The target is muconolactone Delta-isomerase from Actinomycetota.

Target sequence: MEFLVRTENTLPPDTPDDVRESLRKGERERAMQLRESGILKRLWRVPGRNATIGLYEAADPAELHDALVSLPMWKWMDITVEALATHPQEKAP

Starting nanobody, numbered sequentially rather than by an antibody scheme: EVKLVESGGGLVQPGGSLRLSCAASGRTDSIDFMGWYRQTPGKQRDLVAGILESGSTTYGDSVKGRFTISRDNTKNTVYLQMNSLKPEDTAVYYCAAFAISVIRRRVDSYWGQGTQVTVSS

Here is the predicted structure of the unmutated complex.
């Protein structure tokens, strides 16, 4: 199943830079593992926002949830998930 | 409130080892990051090593491969194993803890009093 996942970073502005960078480093490391396993397919930055859109492929919503909560920044993310299905027009002969 | 109690500093010869400990007490369930910082006179405190609640670790470039941060799962104690010490590692080492509140949208910081590490022949 494919999912479009929007995450917005809600870290307080007064978060120390080295703590923020440690969180970003841990996030990059975990995201790399998710890419290697095939769960994380692609990431985009949303211009003008501290936000990311990711294309995830997971067997079910529970596998997606486990992947998301494994991210070090999980607690400071506002997350929106859209489950996707093949549009009938994409099945044209 | 979180209190941090440091131990393990001292004088050591180049190539030697020291193990720093930092015990946290109080409302420790809200700590998102614990780490070690060091400061030489006239300079800012620099991150030496940190550990996230997730267990992910990070290190300053000058200590990678020589220093290891770890945490006791059943206690709120963080350790810094310092191996292959060099004179340039001489500094005051501070334990720090940060709690990042979603609800209050602010960061609470807690610091130990510092422990001197001196690497000299």
């Amino acid at each position: 199943m494919e999912f479009l996942v929007r995450t917005e970073n809600t870290l307080p502005p007064d978060t120390p830079d080295d703590v923020r960078e440690s969180l970003r480093k841990g996030e990059r490391e975990r995201a790399m593992q998710l890419r290697e396993s095939g769960i994380l397919k692609r990431l985009w930055r949303v211009p003008g926002r501290n936000a990311t859109i990711g294309l995830y492929e997971a067997a079910d919503p529970a596998e997606l949830h486990d992947a998301l909560v494994s991210l070090p920044m999980w607690k400071w993310m506002d997350i929106t998930v859209e489950a996707l299905a093949t549009h009938p027009q994409e099945k044209a002969p | 409130e979180v209190k941090l109690v440091e131990s393990g500093g001292g004088l050591v010869q180049p190539g030697g080892s020291l193990r720093l400990s930092c015990a946290a007490s109080g409302r420790t369930d809200s700590i998102d990051f614990m780490g070690w910082y060091r400061q030489t006179p006239g300079k800012q405190r620099d991150l030496v090593a940190g550990i996230l609640e997730s267990g992910s670790t990070t290190y300053g470039d000058s200590v990678k491969g020589r220093f290891t941060i770890s945490r006791d799962n059943t206690k709120n104690t963080v350790y810094l194993q310092m191996n292959s010490l060099k004179p340039e590692d001489t500094a005051v080492y501070y334990c720090a803890a940060f709690a990042i509140s979603v609800i209050r949208r602010r960061v609470d910081s807690y610091w130990g009093q510092g422990t001197q590490v001196t690497v000299s022949s």

All structures and binding outcomes here are computed, not measured.

Does making Ser101Leu and Arg106Tyr in the nanobody leave binding unchanged?

Prediction: No, modelled binding goes down. Both CDR3 positions only graze the target before and after, 101 at Pro12 and 106 at Pro12 and Asp14. Elsewhere, the binder's framework Tyr37 loses its hydrogen bond and packing with target Asp18, but the local contacts don't explain the decline.

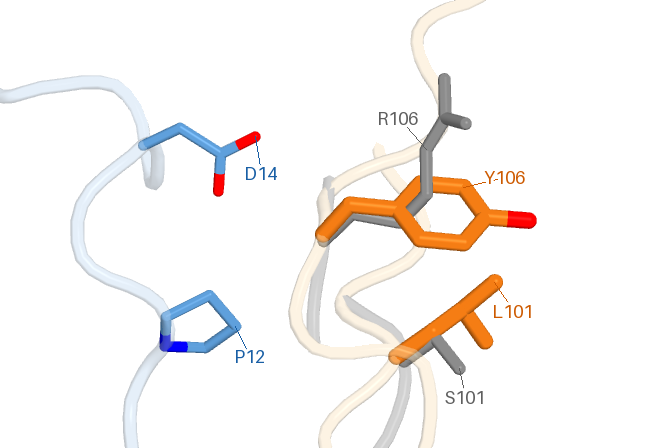
Ser101Leu and Arg106Tyr near target Pro12 and Asp14, with old side chains gray, new ones orange and target residues blue. Dashes in these pictures mark polar contacts in a single prediction; the discussion ignores those that don't recur across predictions.

Does combining Thr58His, Phe98Trp and Ile100Met improve binding, or is it a liability?

Prediction: It's a predicted liability. In the parent sequence, CDR2's Thr58 rests on target Ser22. In CDR3, Phe98 covers target Pro16 and Val19, while Ile100 nestles against target Leu11, Pro12 and Trp76. Reshaping that hydrophobic surface may spoil the fit, but the mutant cannot be placed reliably, and no single change can be blamed.

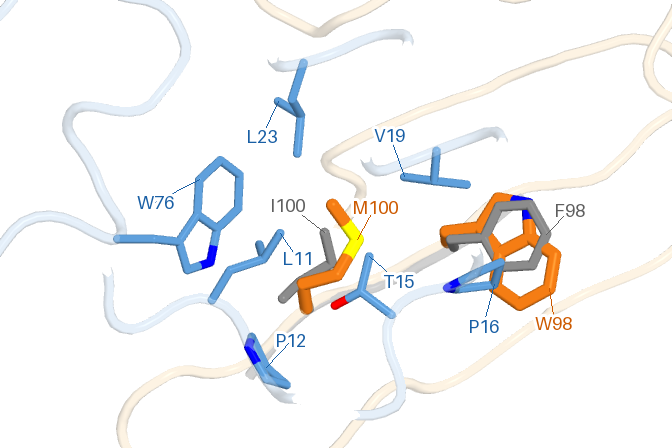
Phe98Trp and Ile100Met among target residues including Leu11, Pro16, Val19 and Trp76.

Would dropping the Thr58Glu, Phe98Lys and Val107Leu mutant mean missing a better binder?

Prediction: No, drop it; computed binding declines sharply. CDR3's Val107 normally lies along the target loop at Pro12, Asp14, Thr15 and Pro16, with a backbone hydrogen bond to Asp14. The mutant has no trustworthy pose, though replacing Phe98 with a charged lysine beside nonpolar target residues is one plausible cost.

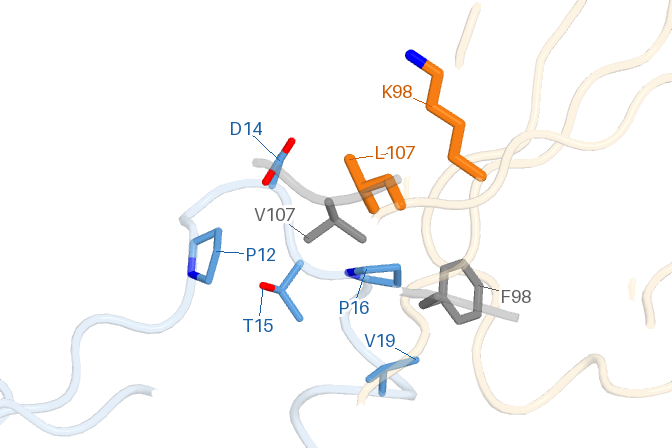
Phe98Lys and Val107Leu beside target Pro12, Asp14, Thr15, Pro16 and Val19.

Would swapping the parent sequence for the Ser101Ala, Val102Ile and Arg106Gly mutant improve our hit?

Prediction: No, it's a lateral move in the model. The larger Ile102 reaches target Lys75 as well as Trp76, while binder Val107 loses its backbone hydrogen bond. Positions 101 and 106 stay peripheral, which may be why small residues are tolerated there.

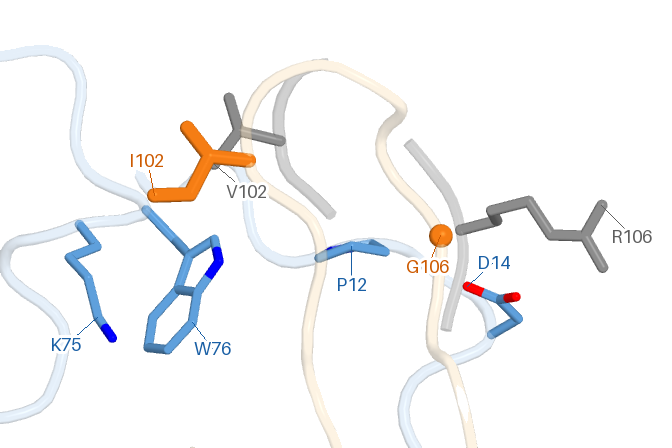
Val102Ile and Arg106Gly with target Pro12, Asp14, Lys75 and Trp76.

Might the Asp32Leu mutant bind the target more poorly?

Prediction: Yes, poorer binding is expected. In CDR1, Asp32 forms a salt bridge with target Lys75 and leans on Trp76. Leucine gives up both for contact with target Leu23, and binder Tyr37, Thr58 and Ile100 also lose contacts. A greasy side chain seems a poor substitute for the charge pair.

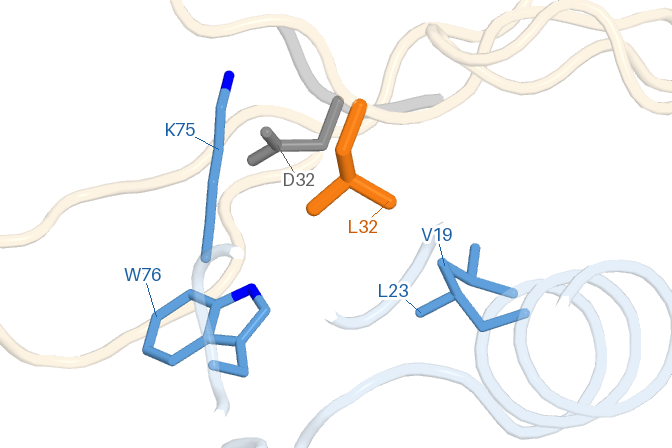
Asp32Leu with target Val19, Leu23, Lys75 and Trp76.

Does the Leu52Tyr mutant gain or lose affinity compared with the parent sequence?

Prediction: It loses predicted affinity. CDR2's Leu52 fits against Ser22 and Leu23 on the target helix. Tyrosine may be too bulky or polar for that spot, although its placement is too uncertain to tell.

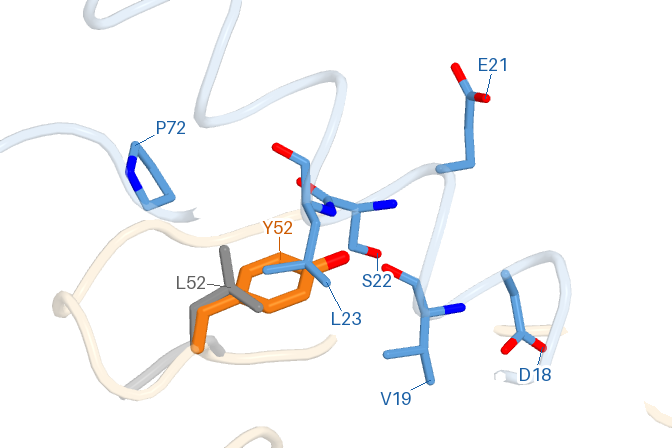
Leu52Tyr laid onto the parent's pose, near target Val19, Ser22, Leu23 and Pro72.

Do Ser56His and Val107Met leave binding unchanged?

Prediction: No, computed binding goes down. CDR2's Ser56 only skims target Gly26 and Glu29, whereas Val107 sits closely against the target loop. Both replacements are larger and could crowd the interface, but no dependable pose emerges to show it.

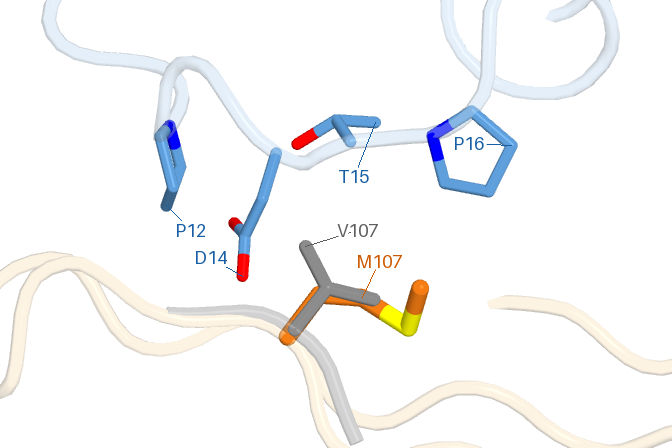
Val107Met beside target Pro12, Asp14, Thr15 and Pro16.

Do Leu52His, Ile100Val and Arg106Leu improve binding, or are they a liability?

Prediction: They're a large predicted liability. Histidine brings polarity to the contact with target Leu23, and valine shortens the side chain that meets target Leu11, Pro12 and Trp76. Binder Arg106 has little contact to lose. Weaker hydrophobic packing is a reasonable guess, though the mutant's binding geometry is unresolved.

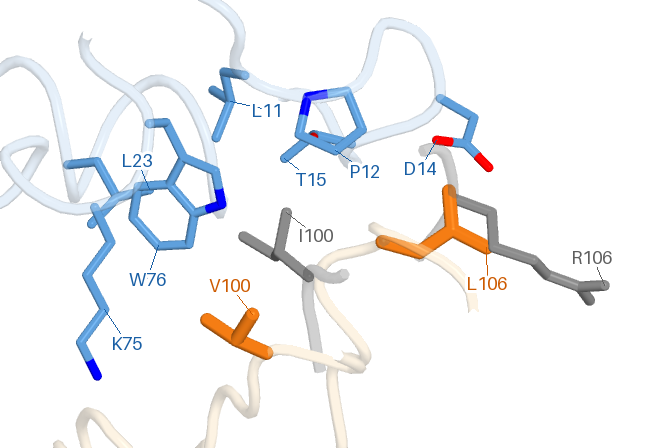
Ile100Val and Arg106Leu with target residues including Leu11, Pro12, Asp14 and Trp76.

Would leaving the Phe33Trp and Thr58Asp mutant off the panel mean missing a better binder?

Prediction: No, it's expected to bind about the same. In CDR1, tryptophan keeps phenylalanine's contact with target Val19 and trades packing against Ser22 for a hydrogen bond. Binder Asp58 only brushes that serine and target Lys25, so gains and losses may cancel.

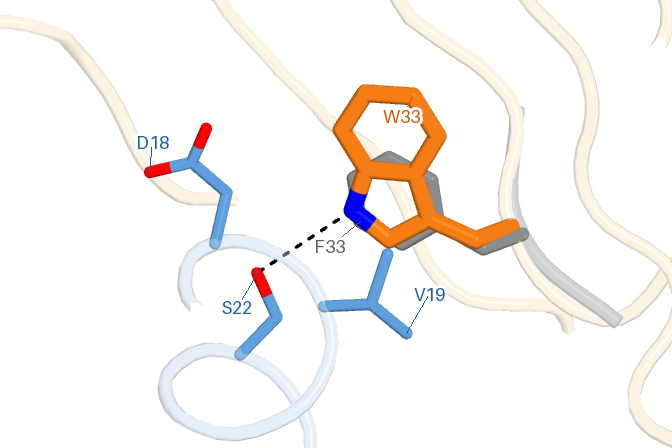
Phe33Trp beside target Asp18, Val19 and Ser22.

Would replacing the parent sequence with the Ser54Met mutant improve our hit?

Prediction: No, the model sees a sideways step. CDR2's Ser54 hardly reaches target Pro72, while methionine settles against both Ser70 and Pro72. Binder Tyr37 loses its hold on target Asp18, perhaps offsetting the added packing.

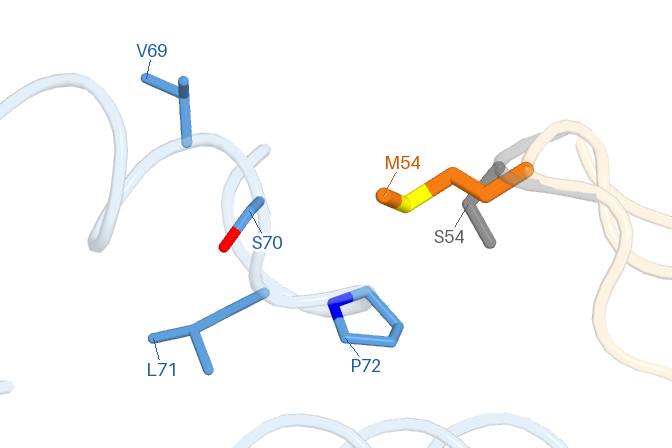
Ser54Met near target Val69, Ser70, Leu71 and Pro72.

Might the Phe98Leu mutant bind more weakly?

Prediction: Yes, weaker binding is expected. Leucine keeps target Pro16 but no longer reaches Val19, and binder Phe33, Tyr37 and Ile100 each lose some packing. This isolated change suggests that the ring's reach matters beyond simple hydrophobicity.

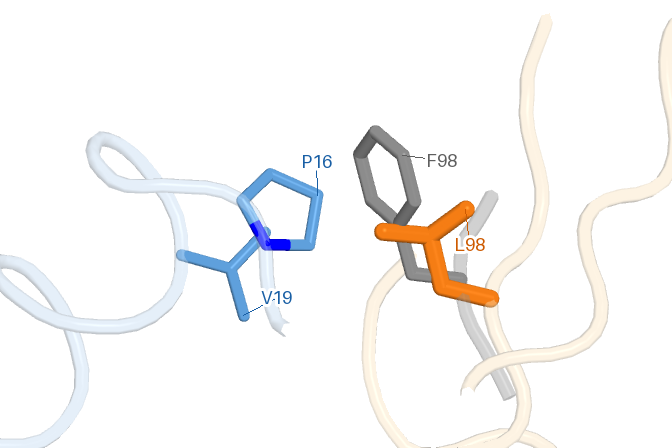
Phe98Leu with target Pro16 and Val19.

Does the Arg105Lys mutant gain or lose affinity relative to the parent sequence?

Prediction: It gains predicted affinity. CDR3's Arg105 lightly touches target Thr10, Pro12 and Asp14, and lysine keeps the positive charge while grazing only Pro12 and Asp14. These contacts don't account for the gain. Arg105Lys is carried into the new parent sequence.

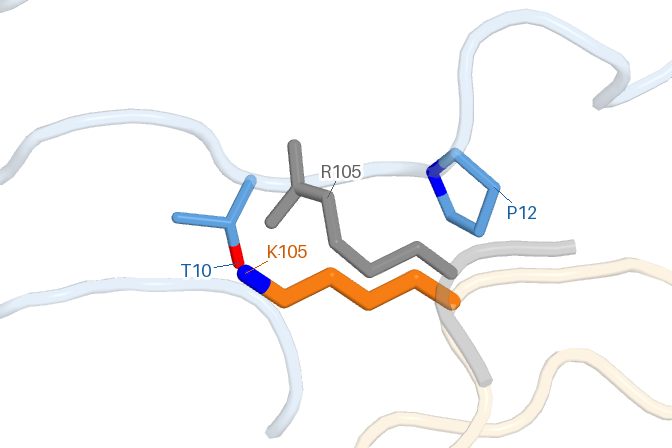
Arg105Lys near target Thr10 and Pro12.

Does adding Thr57Tyr and Phe98Leu leave binding unchanged?

Prediction: No, modelled binding falls. CDR2's Thr57 has a backbone hydrogen bond with target Lys25, which gives way to a faint tyrosine contact with Ser22. Binder Leu98 again misses target Val19, with the same packing losses elsewhere, so it may explain the decline by itself.

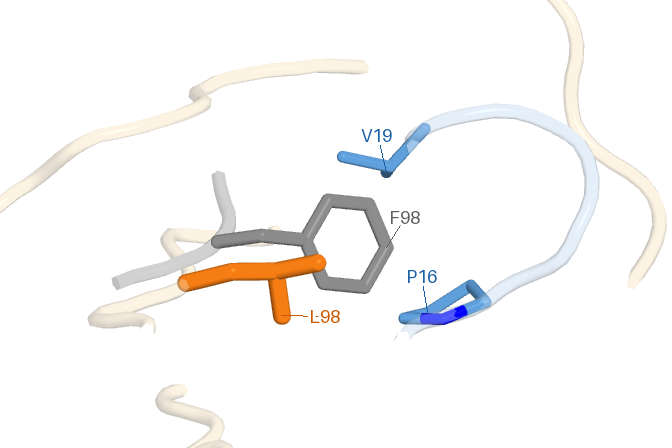
Phe98Leu in the double mutant, beside target Pro16 and Val19.

Does combining Glu53Arg, Phe98Tyr and Val102Pro improve binding, or is it a liability?

Prediction: It improves predicted binding. Tyr98 preserves the ring contact with target Pro16 and Val19. Pro102 meets target Lys75 and Trp76, where this parent's valine meets only Lys75, and may stiffen CDR3. Yet Glu53Arg in CDR2 replaces a salt bridge to target Lys75 with a nearby like charge, and binder Val107 loses its backbone hydrogen bond and its contact with target Pro16. The contacts offer no clear explanation, and all three changes go forward together.

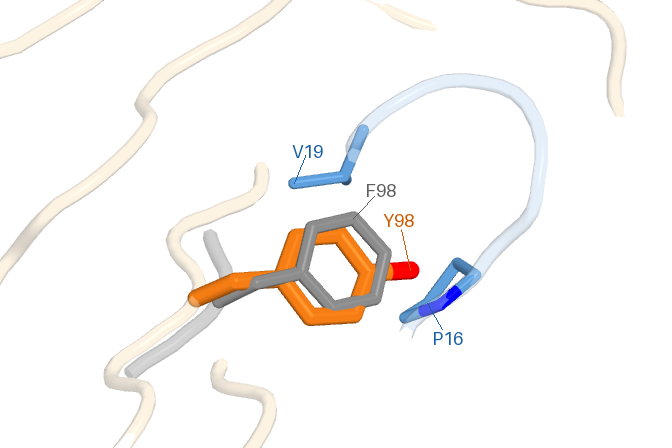
Phe98Tyr with target Pro16 and Val19.

Would dropping the Met34Thr and Ser109Gly mutant mean missing a better binder?

Prediction: Yes, keep it; it's predicted to bind better. Neither position 34 in CDR1 nor 109 in CDR3 has steady contact with the target, before or after. Any effect is presumably indirect, perhaps through loop shape. Both changes join the parent sequence.

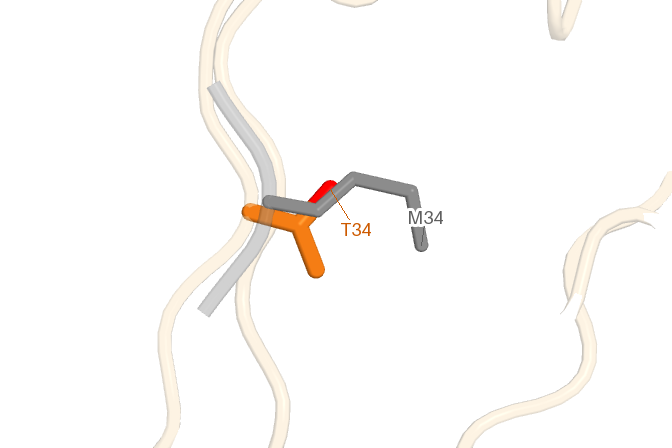
Met34Thr, with no target residue close enough to draw.

Would swapping the parent sequence for the Phe33His, Leu52Phe and Ser56Thr mutant improve our hit?

Prediction: No, it's a major predicted setback. His33 keeps target Val19 but loses Ser22, while Phe52 adds Val19 to leucine's contacts. In this parent, Ser56 hydrogen bonds to target Glu29, and threonine loses that link. Binder Asp32 gains packing against target Lys75, but Thr57 loses its bond to target Lys25 and Ile100 leaves target Leu11. The extra packing seems not to make up for a disturbed fit along the helix.

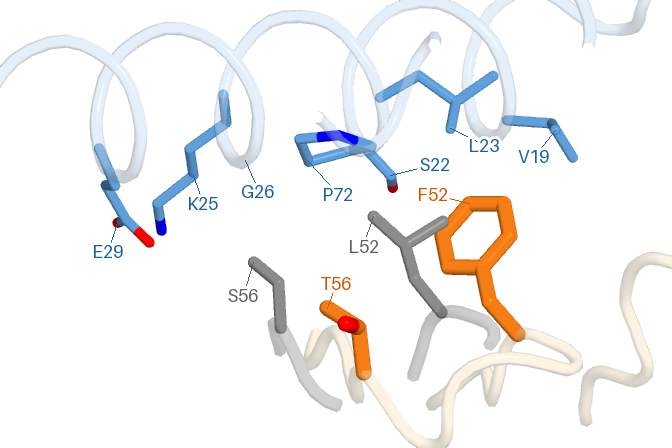
Leu52Phe and Ser56Thr with target residues including Val19, Ser22, Leu23, Lys25 and Glu29.

The best design carries Met34Thr, Glu53Arg, Phe98Tyr, Val102Pro, Arg105Lys and Ser109Gly. It is predicted to bind far better than the start, with a confidently modelled interface.

Final sequence: EVKLVESGGGLVQPGGSLRLSCAASGRTDSIDFTGWYRQTPGKQRDLVAGILRSGSTTYGDSVKGRFTISRDNTKNTVYLQMNSLKPEDTAVYYCAAYAISPIRKRVDGYWGQGTQVTVSS

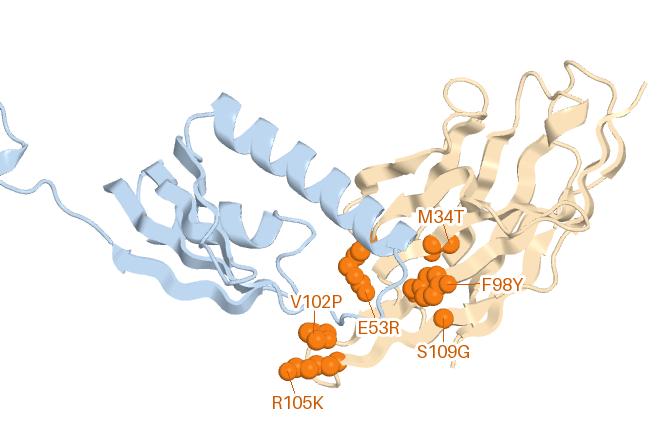
The final complex, with the target pale blue, the binder pale orange and side chains that differ from the start as orange spheres.

The predictions favor a closely fitted hydrophobic center: phenylalanine or tyrosine at binder position 98 across target Pro16 and Val19, Ile100 against target Leu11, Pro12 and Trp76, and Val107 along the target loop. The target helix suits Leu52 and a large aromatic at binder position 33. Around this center, the model favors keeping Asp32 paired with target Lys75, along with hydrogen bonds from binder Tyr37, Ser56, Thr57 and Thr58 to target Asp18, Glu29, Lys25 and Ser22, respectively.

The clearest things to avoid are leucine at binder position 32 or 98 and tyrosine at 52, since each lowers predicted binding alone. Evidence against replacing Ile100 or Val107 comes only from combined changes. Finally, the predictions favor Lys105, Thr34 with Gly109, and Arg53 with Tyr98 and Pro102, so positions at or beyond the edge of the interface deserve attention too.